# Tuning a nanobody against a Cytophagales ADP-ribose pyrophosphatase

The target, ADP-ribose pyrophosphatase (possibly one domain of it): MEKQVEVTVSAIIFNSKHEVLLCQSSKWNNQWVIPGGHVEYSEKLEDALKREVLEETGLNVRDISIASLQESIDSDSFHQPRHMLFIDYFCNTDEVDVQLNDEADRFEWVD

The starting nanobody: QVQLVESGGGSVQAGGSLRLSCAASGNVSSVNAYGWFRQAPGKEREGVAALFLLSGITYYADSVKGRFTVSLDNAKNTVYLQMNSLKPEDTALYYCAALELIYLSPSFPRTVKYYWGQGTQVTVSA

Computed backbone of the complex, before any changes:
């Protein structure tokens, strides 16, 4: 009842130059990461991806296709066993203006 | 670590065809997508074609749609770009690229890394 399989989505977002958006977050030890988050109850995977990207970067994305699916059963880092599915997507944006929320401090388009 | 070596470039008359090859070596099982880019003198590098491995989806720039085809030979770990109906505007240095999704510790955040070849020249004369 308390234990669940957690599902996350994350986005490899290409711009028109085929550069990828990376965001720097103090939450992740100032590492440069792709945006993403948890899928919520009753939410389709693609809708979760669009929501998380829009919330975190202000971007609307299209042409969503699966890049990777990974499973992790990890009890090390936070003293709790977690069973996670990570679903990573390729997607495109036609927009150039990135507006970060509080999840990240900086962004860069990386070729 | 992934190493990419392009070959197959050369000179051809407009309307002709060329096939570029990109031999991938090293940790190739970690690659999530391959792509072809090109750079003409005095211009920025632009994307030409991509192959997304898990989905099998291909992408093409509008300027090359219907003329170029990207493919992968898994047995040889070699990506091809078949270029037909070549135009002088296709003249450029062509690069192969690979994209790897990297899982960061401690387990949750992700990043990506590009790997690039050295390029192969394509010249299309009128």
């Amino acid at each position: 009842m308390e234990k669940q399989v957690e599902v996350t989505v994350s986005a490899i977002i290409f711009n028109s130059k085929h550069e990828v958006l990376l965001c720097q977050s103090s939450k992740w030890n100032n590492q440069w990461v792709i945006p993403g988050g948890h899928v919520e109850y009753s939410e389709k995977l693609e809708d979760a991806l669009k929501r998380e990207v829009l919330e975190e970067t202000g971007l609307n994305v299209r042409d969503i296709s699966i890049a990777s699916l990974q499973e992790s059963i990890d009890s090390d880092s936070f003293h709790q066993p977690r069973h996670m599915l990570f679903i990573d997507y390729f997607c495109n944006t036609d927009e150039v203006d990135v507006q970060l929320n509080d999840e990240a401090d900086r962004f860069e388009w990386v070729d | 670590q992934v190493q990419l070596v392009e070959s197959g470039g050369g000179s051809v008359q407009a309307g002709g065809s060329l096939r570029l090859s990109c031999a991938a070596s090293g940790n190739v099982s970690s690659v999530n997508a391959y792509g072809w880019f090109r750079q003409a003198p005095g211009k920025e590098r632009e994307g030409v074609a991509a192959l997304f491995l898990l989905s099998g989806i291909t992408y093409y720039a509008d300027s090359v749609k219907g003329r170029f085809t990207v493919s992968l030979d898994n047995a040889k770990n070699t990506v091809y770009l078949q270029m037909n109906s070549l135009k002088p505007e296709d003249t450029a240095l062509y690069y192969c690229a690979a994209l790897e999704l990297i899982y960061l510790s401690p387990s949750f955040p992700r990043t990506v890394k590009y790997y690039w070849g050295q390029g192969t020249q394509v010249t299309v004369s009128a």

The site lies mostly on the target's strands, where hydrophobic residues such as Phe14, Phe86 and Phe90 mix with polar His18 and Asp88. The binder's CDR3 makes most of the contacts, helped by CDR1, CDR2 and the framework. Numbering is sequential along each chain, not by an antibody scheme. Every structure and change in binding here is computed rather than measured.

## Round 1: N32Q + A33E + F52N

The short version for N32Q + A33E + F52N: likely better binding. In CDR1, Gln32 gives up Asn32's hydrogen bond to the target's Ala67 backbone, while Glu33 keeps alanine's contact with target Phe90 and adds a hydrogen bond to His18. In CDR2, the smaller Asn52 retains Phe90 but loses Phe14.

Binder Gly47 also gains a backbone bond with target Lys17, and binder Tyr59 loses its bond to His18. No swap can take the credit alone, and all three enter the working design.

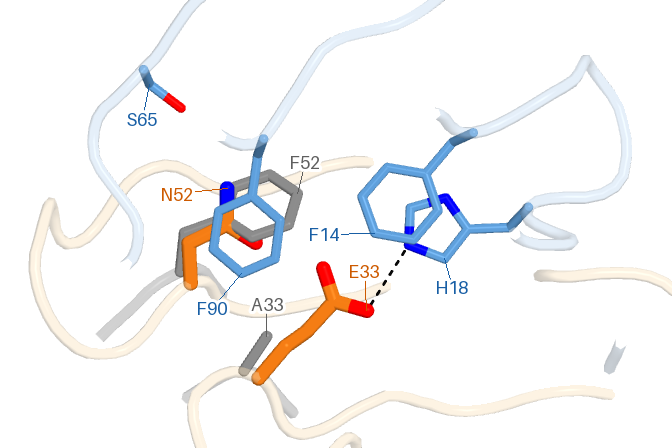
A33E and F52N near target Phe14, His18, Ser65 and Phe90, with old side chains gray, new ones orange and target residues blue. Dashes in these pictures mark polar contacts in a single prediction; the text follows the consensus of the predictions, so the two can differ.

## Round 2: P106D

The P106D variant's predicted affinity stays about level with the working design. In CDR3, proline only grazes the target's Ser72 and Phe86, and aspartate only Ser72, so little is at stake. Pro106 stays.

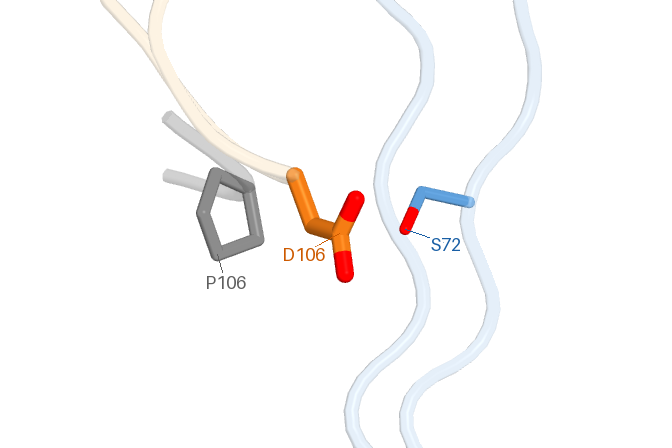
P106D beside target Ser72.

## Round 3: S105P

S105P appears highly detrimental to predicted binding. The binder's Ser105 has no lasting target contact, yet the variant cannot be placed reliably. Proline restricts the backbone and may distort CDR3, so serine stays.

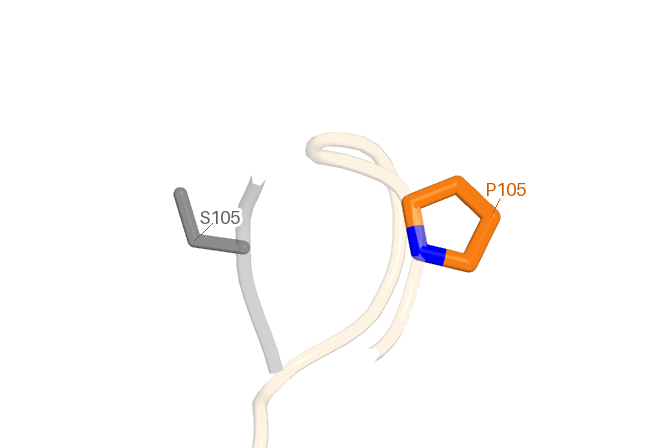
S105P, with the variant laid onto the earlier pose and no target residue close enough to draw.

## Round 4: S55V

The short version for S55V: likely much worse binding. Ser55 in CDR2 brushes the target's Ser65 and Ile66, and valine brushes only Ile66. Such faint contacts do not explain the drop, though a branched side chain might strain the loop. The swap is discarded.

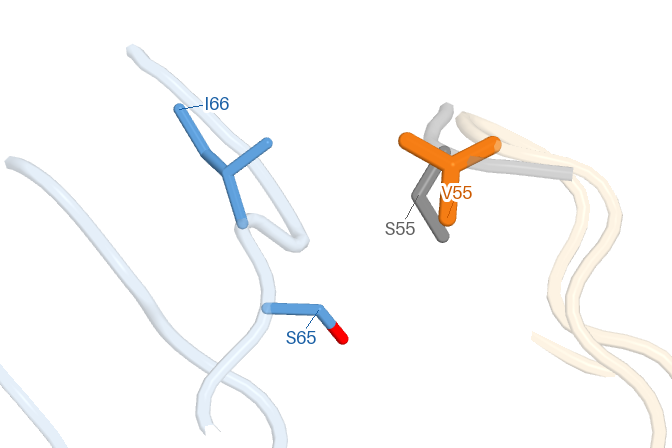
S55V beside target Ser65 and Ile66.

## Round 5: S107F + R110L + Y114K

This variant's affinity probably sinks far below the working design. In CDR3, Ser107 hardly meets the target, but Arg110 forms a salt bridge with target Asp88 and hydrogen-bonds to Gln70, and Tyr114 bonds to the target's His18 backbone and lies against Val20. Leucine cannot supply arginine's charge, though the blame cannot be divided. No reliable pose emerges, and none of the swaps is kept.

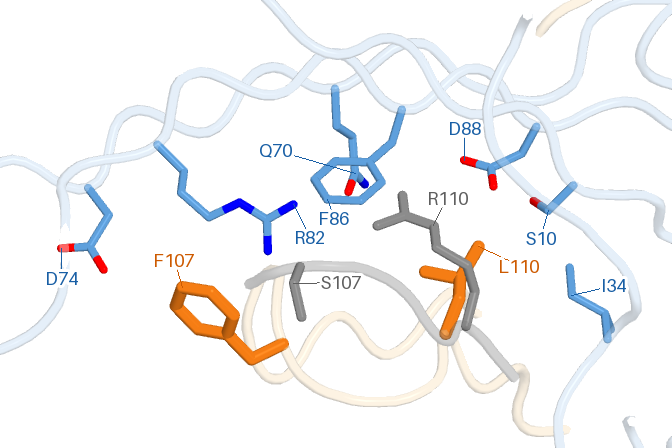
R110L and S107F, laid onto the earlier pose, near target Ile34, Gln70, Phe86 and Asp88.

## Round 6: R110E

R110E appears severely detrimental to modelled binding. Besides pairing with target Asp88, Arg110 rests on Phe86 and shares a backbone bond with Ile34. Glutamate would bring a negative charge toward Asp88, and the variant has no dependable pose. Both replacements tried here remove the positive charge, suggesting that the salt bridge matters. Arginine stays.

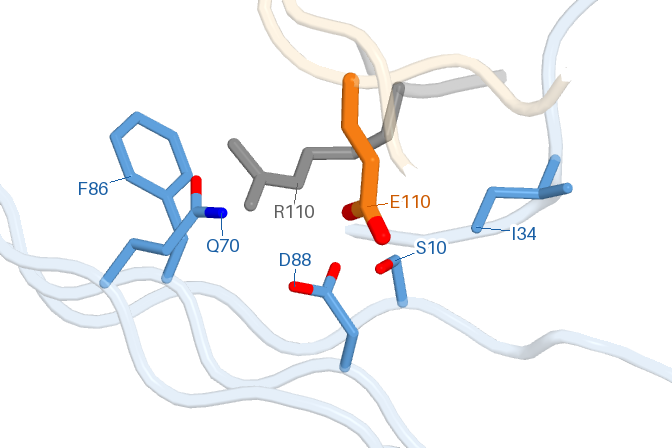
R110E, laid onto the earlier pose, near target Ser10, Ile34, Gln70, Phe86 and Asp88.

## Round 7: S107G

The short version for S107G: likely better binding. Serine skims the target's Met84 and Phe86, whereas glycine skims Trp28, Ser77 and Phe78. New hydrogen bonds join binder Asn52 to target Ser65, Tyr103 to Asp88, and Arg110 to Thr8. Glycine's backbone freedom may let CDR3 settle more comfortably. It joins the working design.

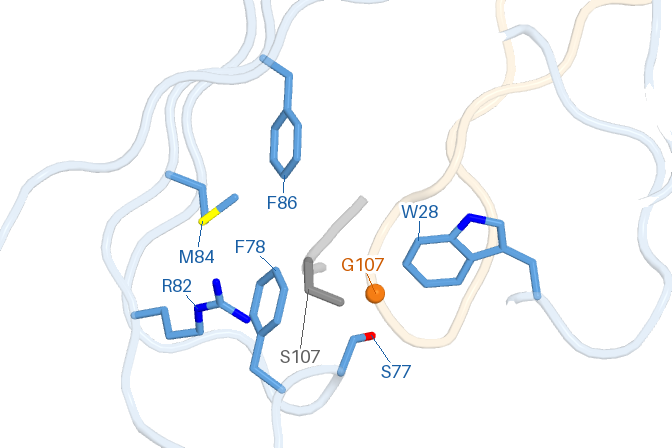
S107G among target Trp28, Ser77, Phe78, Met84 and Phe86.

## Round 8: G107Y + F108Y + Y114N

This variant's affinity probably falls well below the working design. The swaps fill the glycine position with a ring, add a hydroxyl to Phe108, which nestles against target Phe78 and Phe86, and remove the Tyr114 ring from target Val20. With no trustworthy pose, the cause remains open. All are dropped.

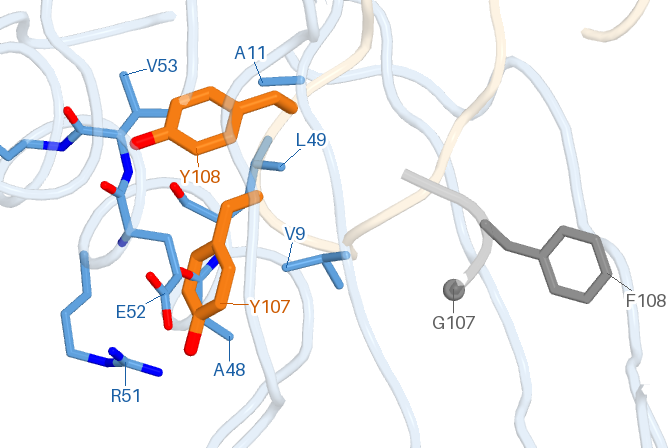
F108Y and G107Y, laid onto the earlier pose, near target Val9, Ala48, Leu49 and Glu52.

## Round 9: S55I + P106Y + Y114T

S55I + P106Y + Y114T appears very harmful to predicted binding, and the variant's placement is uncertain. The binder's Ser55 and Pro106 make only glancing contacts, while Tyr114 has a hydrogen bond and packing to lose. Isoleucine is branched like the valine of round 4, but any of these swaps could be responsible. The working design stands.

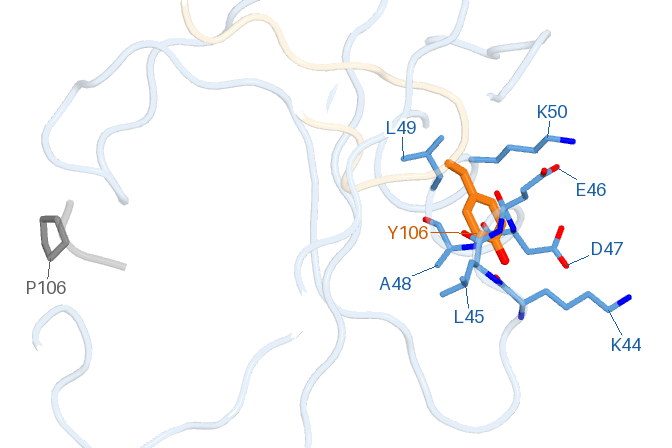
P106Y, laid onto the earlier pose, near target Lys44, Leu45, Glu46 and Asp47.

## Round 10: Q32I

The short version for Q32I: likely better binding. Both side chains lie against the target's Phe90, and hydrophobic isoleucine plausibly suits that ring better than a polar amide does. The gain comes even though binder Glu33 loses a contact with target Phe14 and binder Val112 one with Ile34. Ile32 is carried forward.

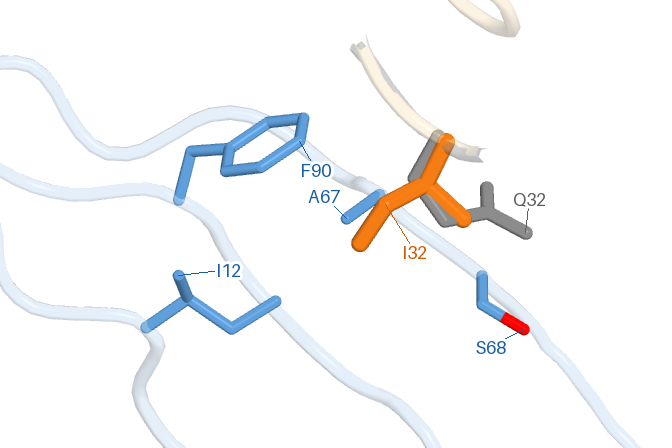
Q32I near target Ile12, Ala67, Ser68 and Phe90.

## Round 11: Y59L

The Y59L variant's affinity probably stays level with the working design. Tyr59 in CDR2 leans on target His18, which leucine does not steadily reach. The binder's Gly47 and Asn52 lose hydrogen bonds, while Leu54 gains packing on target Ser68. The lost contacts seem to cost little, but nothing favors a change, so tyrosine stays.

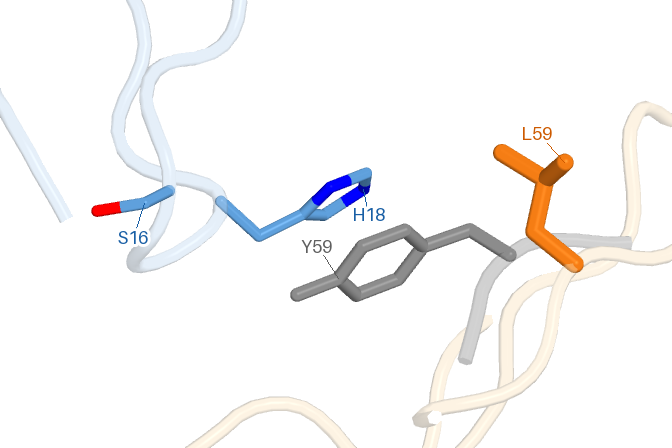
Y59L beside target Ser16 and His18.

## Round 12: S105H + G107T + T111L

This combination appears strongly detrimental to predicted binding. In the working design, Ser105 and the Gly107 backbone now hydrogen-bond to target Ser77, and Thr111 to the target's Trp32 backbone. All these bonds vanish, as does binder Arg45's salt bridge with target Asp111. Leu111 packs against target Val33, apparently too little compensation. The set is discarded.

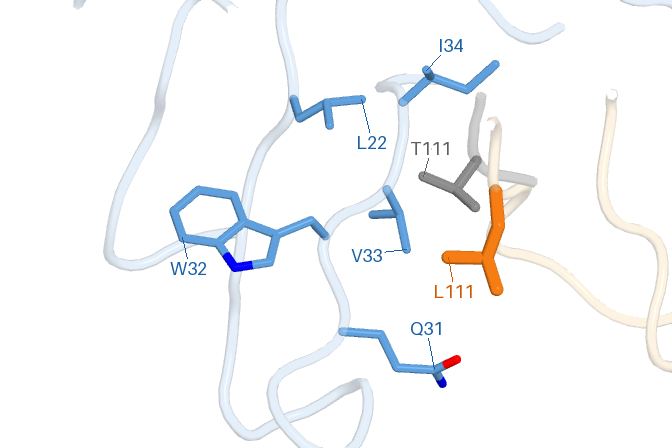
T111L near target Leu22, Gln31, Trp32, Val33 and Ile34.

## Round 13: Y103W + S105K + F108Y

The short version for Y103W + S105K + F108Y: likely no change in binding. Trp103 keeps tyrosine's packing on target Gln70 and Phe86 and adds Ser72, but loses the bond to Asp88. Lys105 gives up target Ser77, and Tyr108 moves from the Phe78 and Phe86 patch to Trp28, Asn29 and Gln31. Gains and losses may cancel, and none of the swaps is adopted.

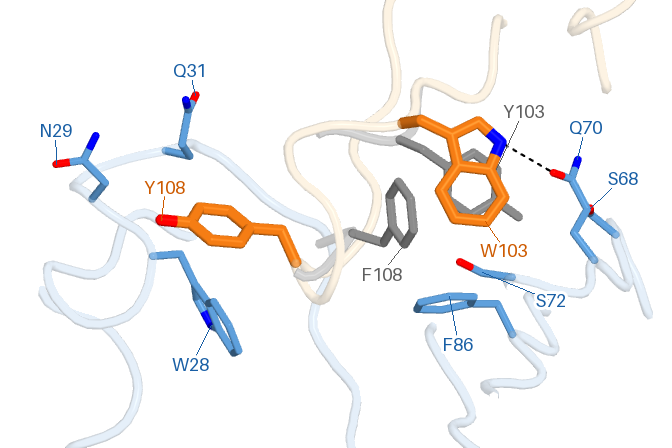
F108Y and Y103W near target Trp28, Asn29, Gln31, Gln70, Ser72 and Phe86.

## Round 14: P106I

The P106I variant's affinity probably sinks below the working design. Isoleucine packs on target Ser77 and bonds to it through the backbone, where proline only grazes it. However, binder Phe108 leaves target Phe86 for Thr8, Trp28 and Gly37. Since aspartate was tolerated earlier, hydrophobic bulk rearranging the loop is a likelier cause than the loss of proline. Pro106 stays.

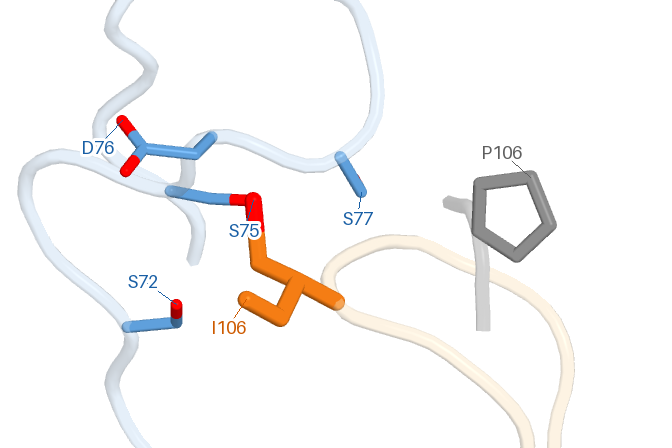
P106I near target Ser72, Ser75, Asp76 and Ser77, with the old binder laid onto the new pose.

## Round 15: Y59V

Y59V appears inconsequential for predicted binding. Like leucine, valine loses touch with target His18, and the binder's Gly47 and Asn52 again lose hydrogen bonds. The ring seems dispensable, though removing it offers no gain, so it stays.

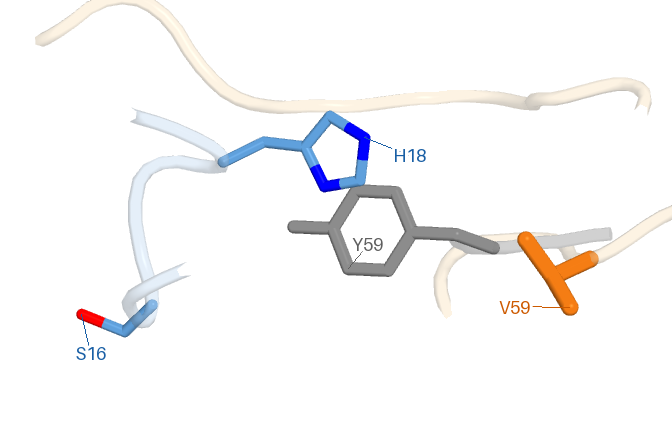
Y59V beside target Ser16 and His18.

## Round 16: T111Y

The short version for T111Y: likely worse binding. Threonine's hydrogen bond to the target's Trp32 backbone gives way to loose contact with Leu22, Trp32, Val33 and Ile34, and binder Tyr103 and Leu104 lose some packing. Leucine also lost this bond, suggesting that a short hydroxyl-bearing side chain fits best. Thr111 stays.

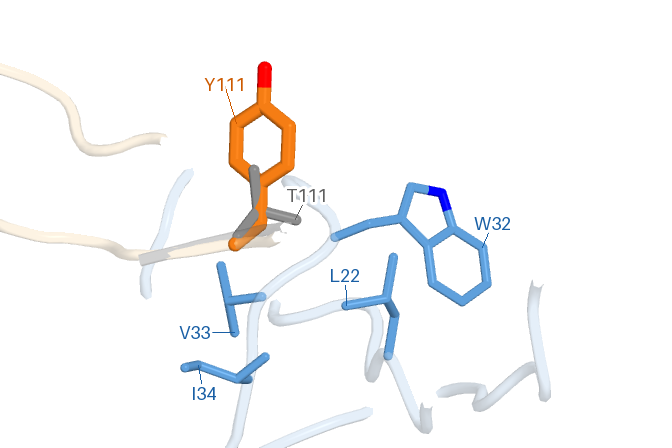
T111Y near target Leu22, Trp32, Val33 and Ile34.

## The resulting design

The best design comes from round 10 and carries N32I + A33E + F52N + S107G. It has a confidently modelled interface and is predicted to bind far better than the start.

Its sequence: QVQLVESGGGSVQAGGSLRLSCAASGNVSSVIEYGWFRQAPGKEREGVAALNLLSGITYYADSVKGRFTVSLDNAKNTVYLQMNSLKPEDTALYYCAALELIYLSPGFPRTVKYYWGQGTQVTVSA

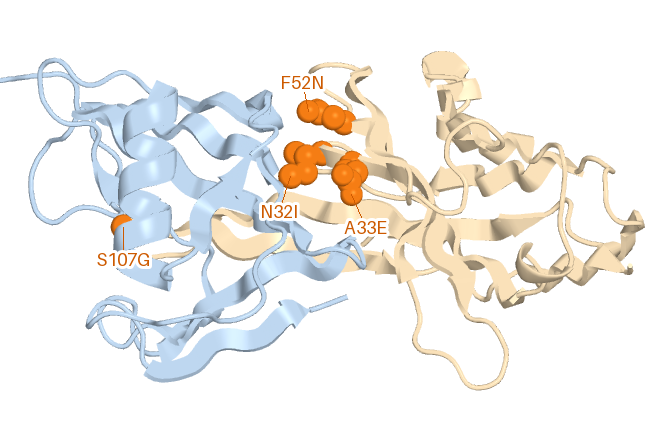
The final complex, with the target pale blue, the binder pale orange and side chains that differ from the start as orange spheres.

## What this target wants

The predictions favor a CDR3 with positively charged Arg110 against target Asp88, small, polar Thr111 at the target's Trp32 backbone, and flexible glycine at 107. Aromatic residues at binder positions 103 and 108 cover the area around target Phe86. Tyr114 looks worth keeping, although it was only replaced alongside other swaps.

Outside CDR3, they favor hydrophobic Ile32 on target Phe90. Glu33 and Asn52 offer hydrogen bonds to target His18 and Ser65, but their individual worth is untested. Binder position 59 tolerates smaller hydrophobic residues.

In the binder, the predictions argue against reversing the charge at 110, proline at 105, branched side chains at 55, and bulky hydrophobic ones at 106 or 111. Larger residues at 107 also fared poorly, though only in combinations. Even positions that scarcely meet the target can matter, probably by shaping the loops that do.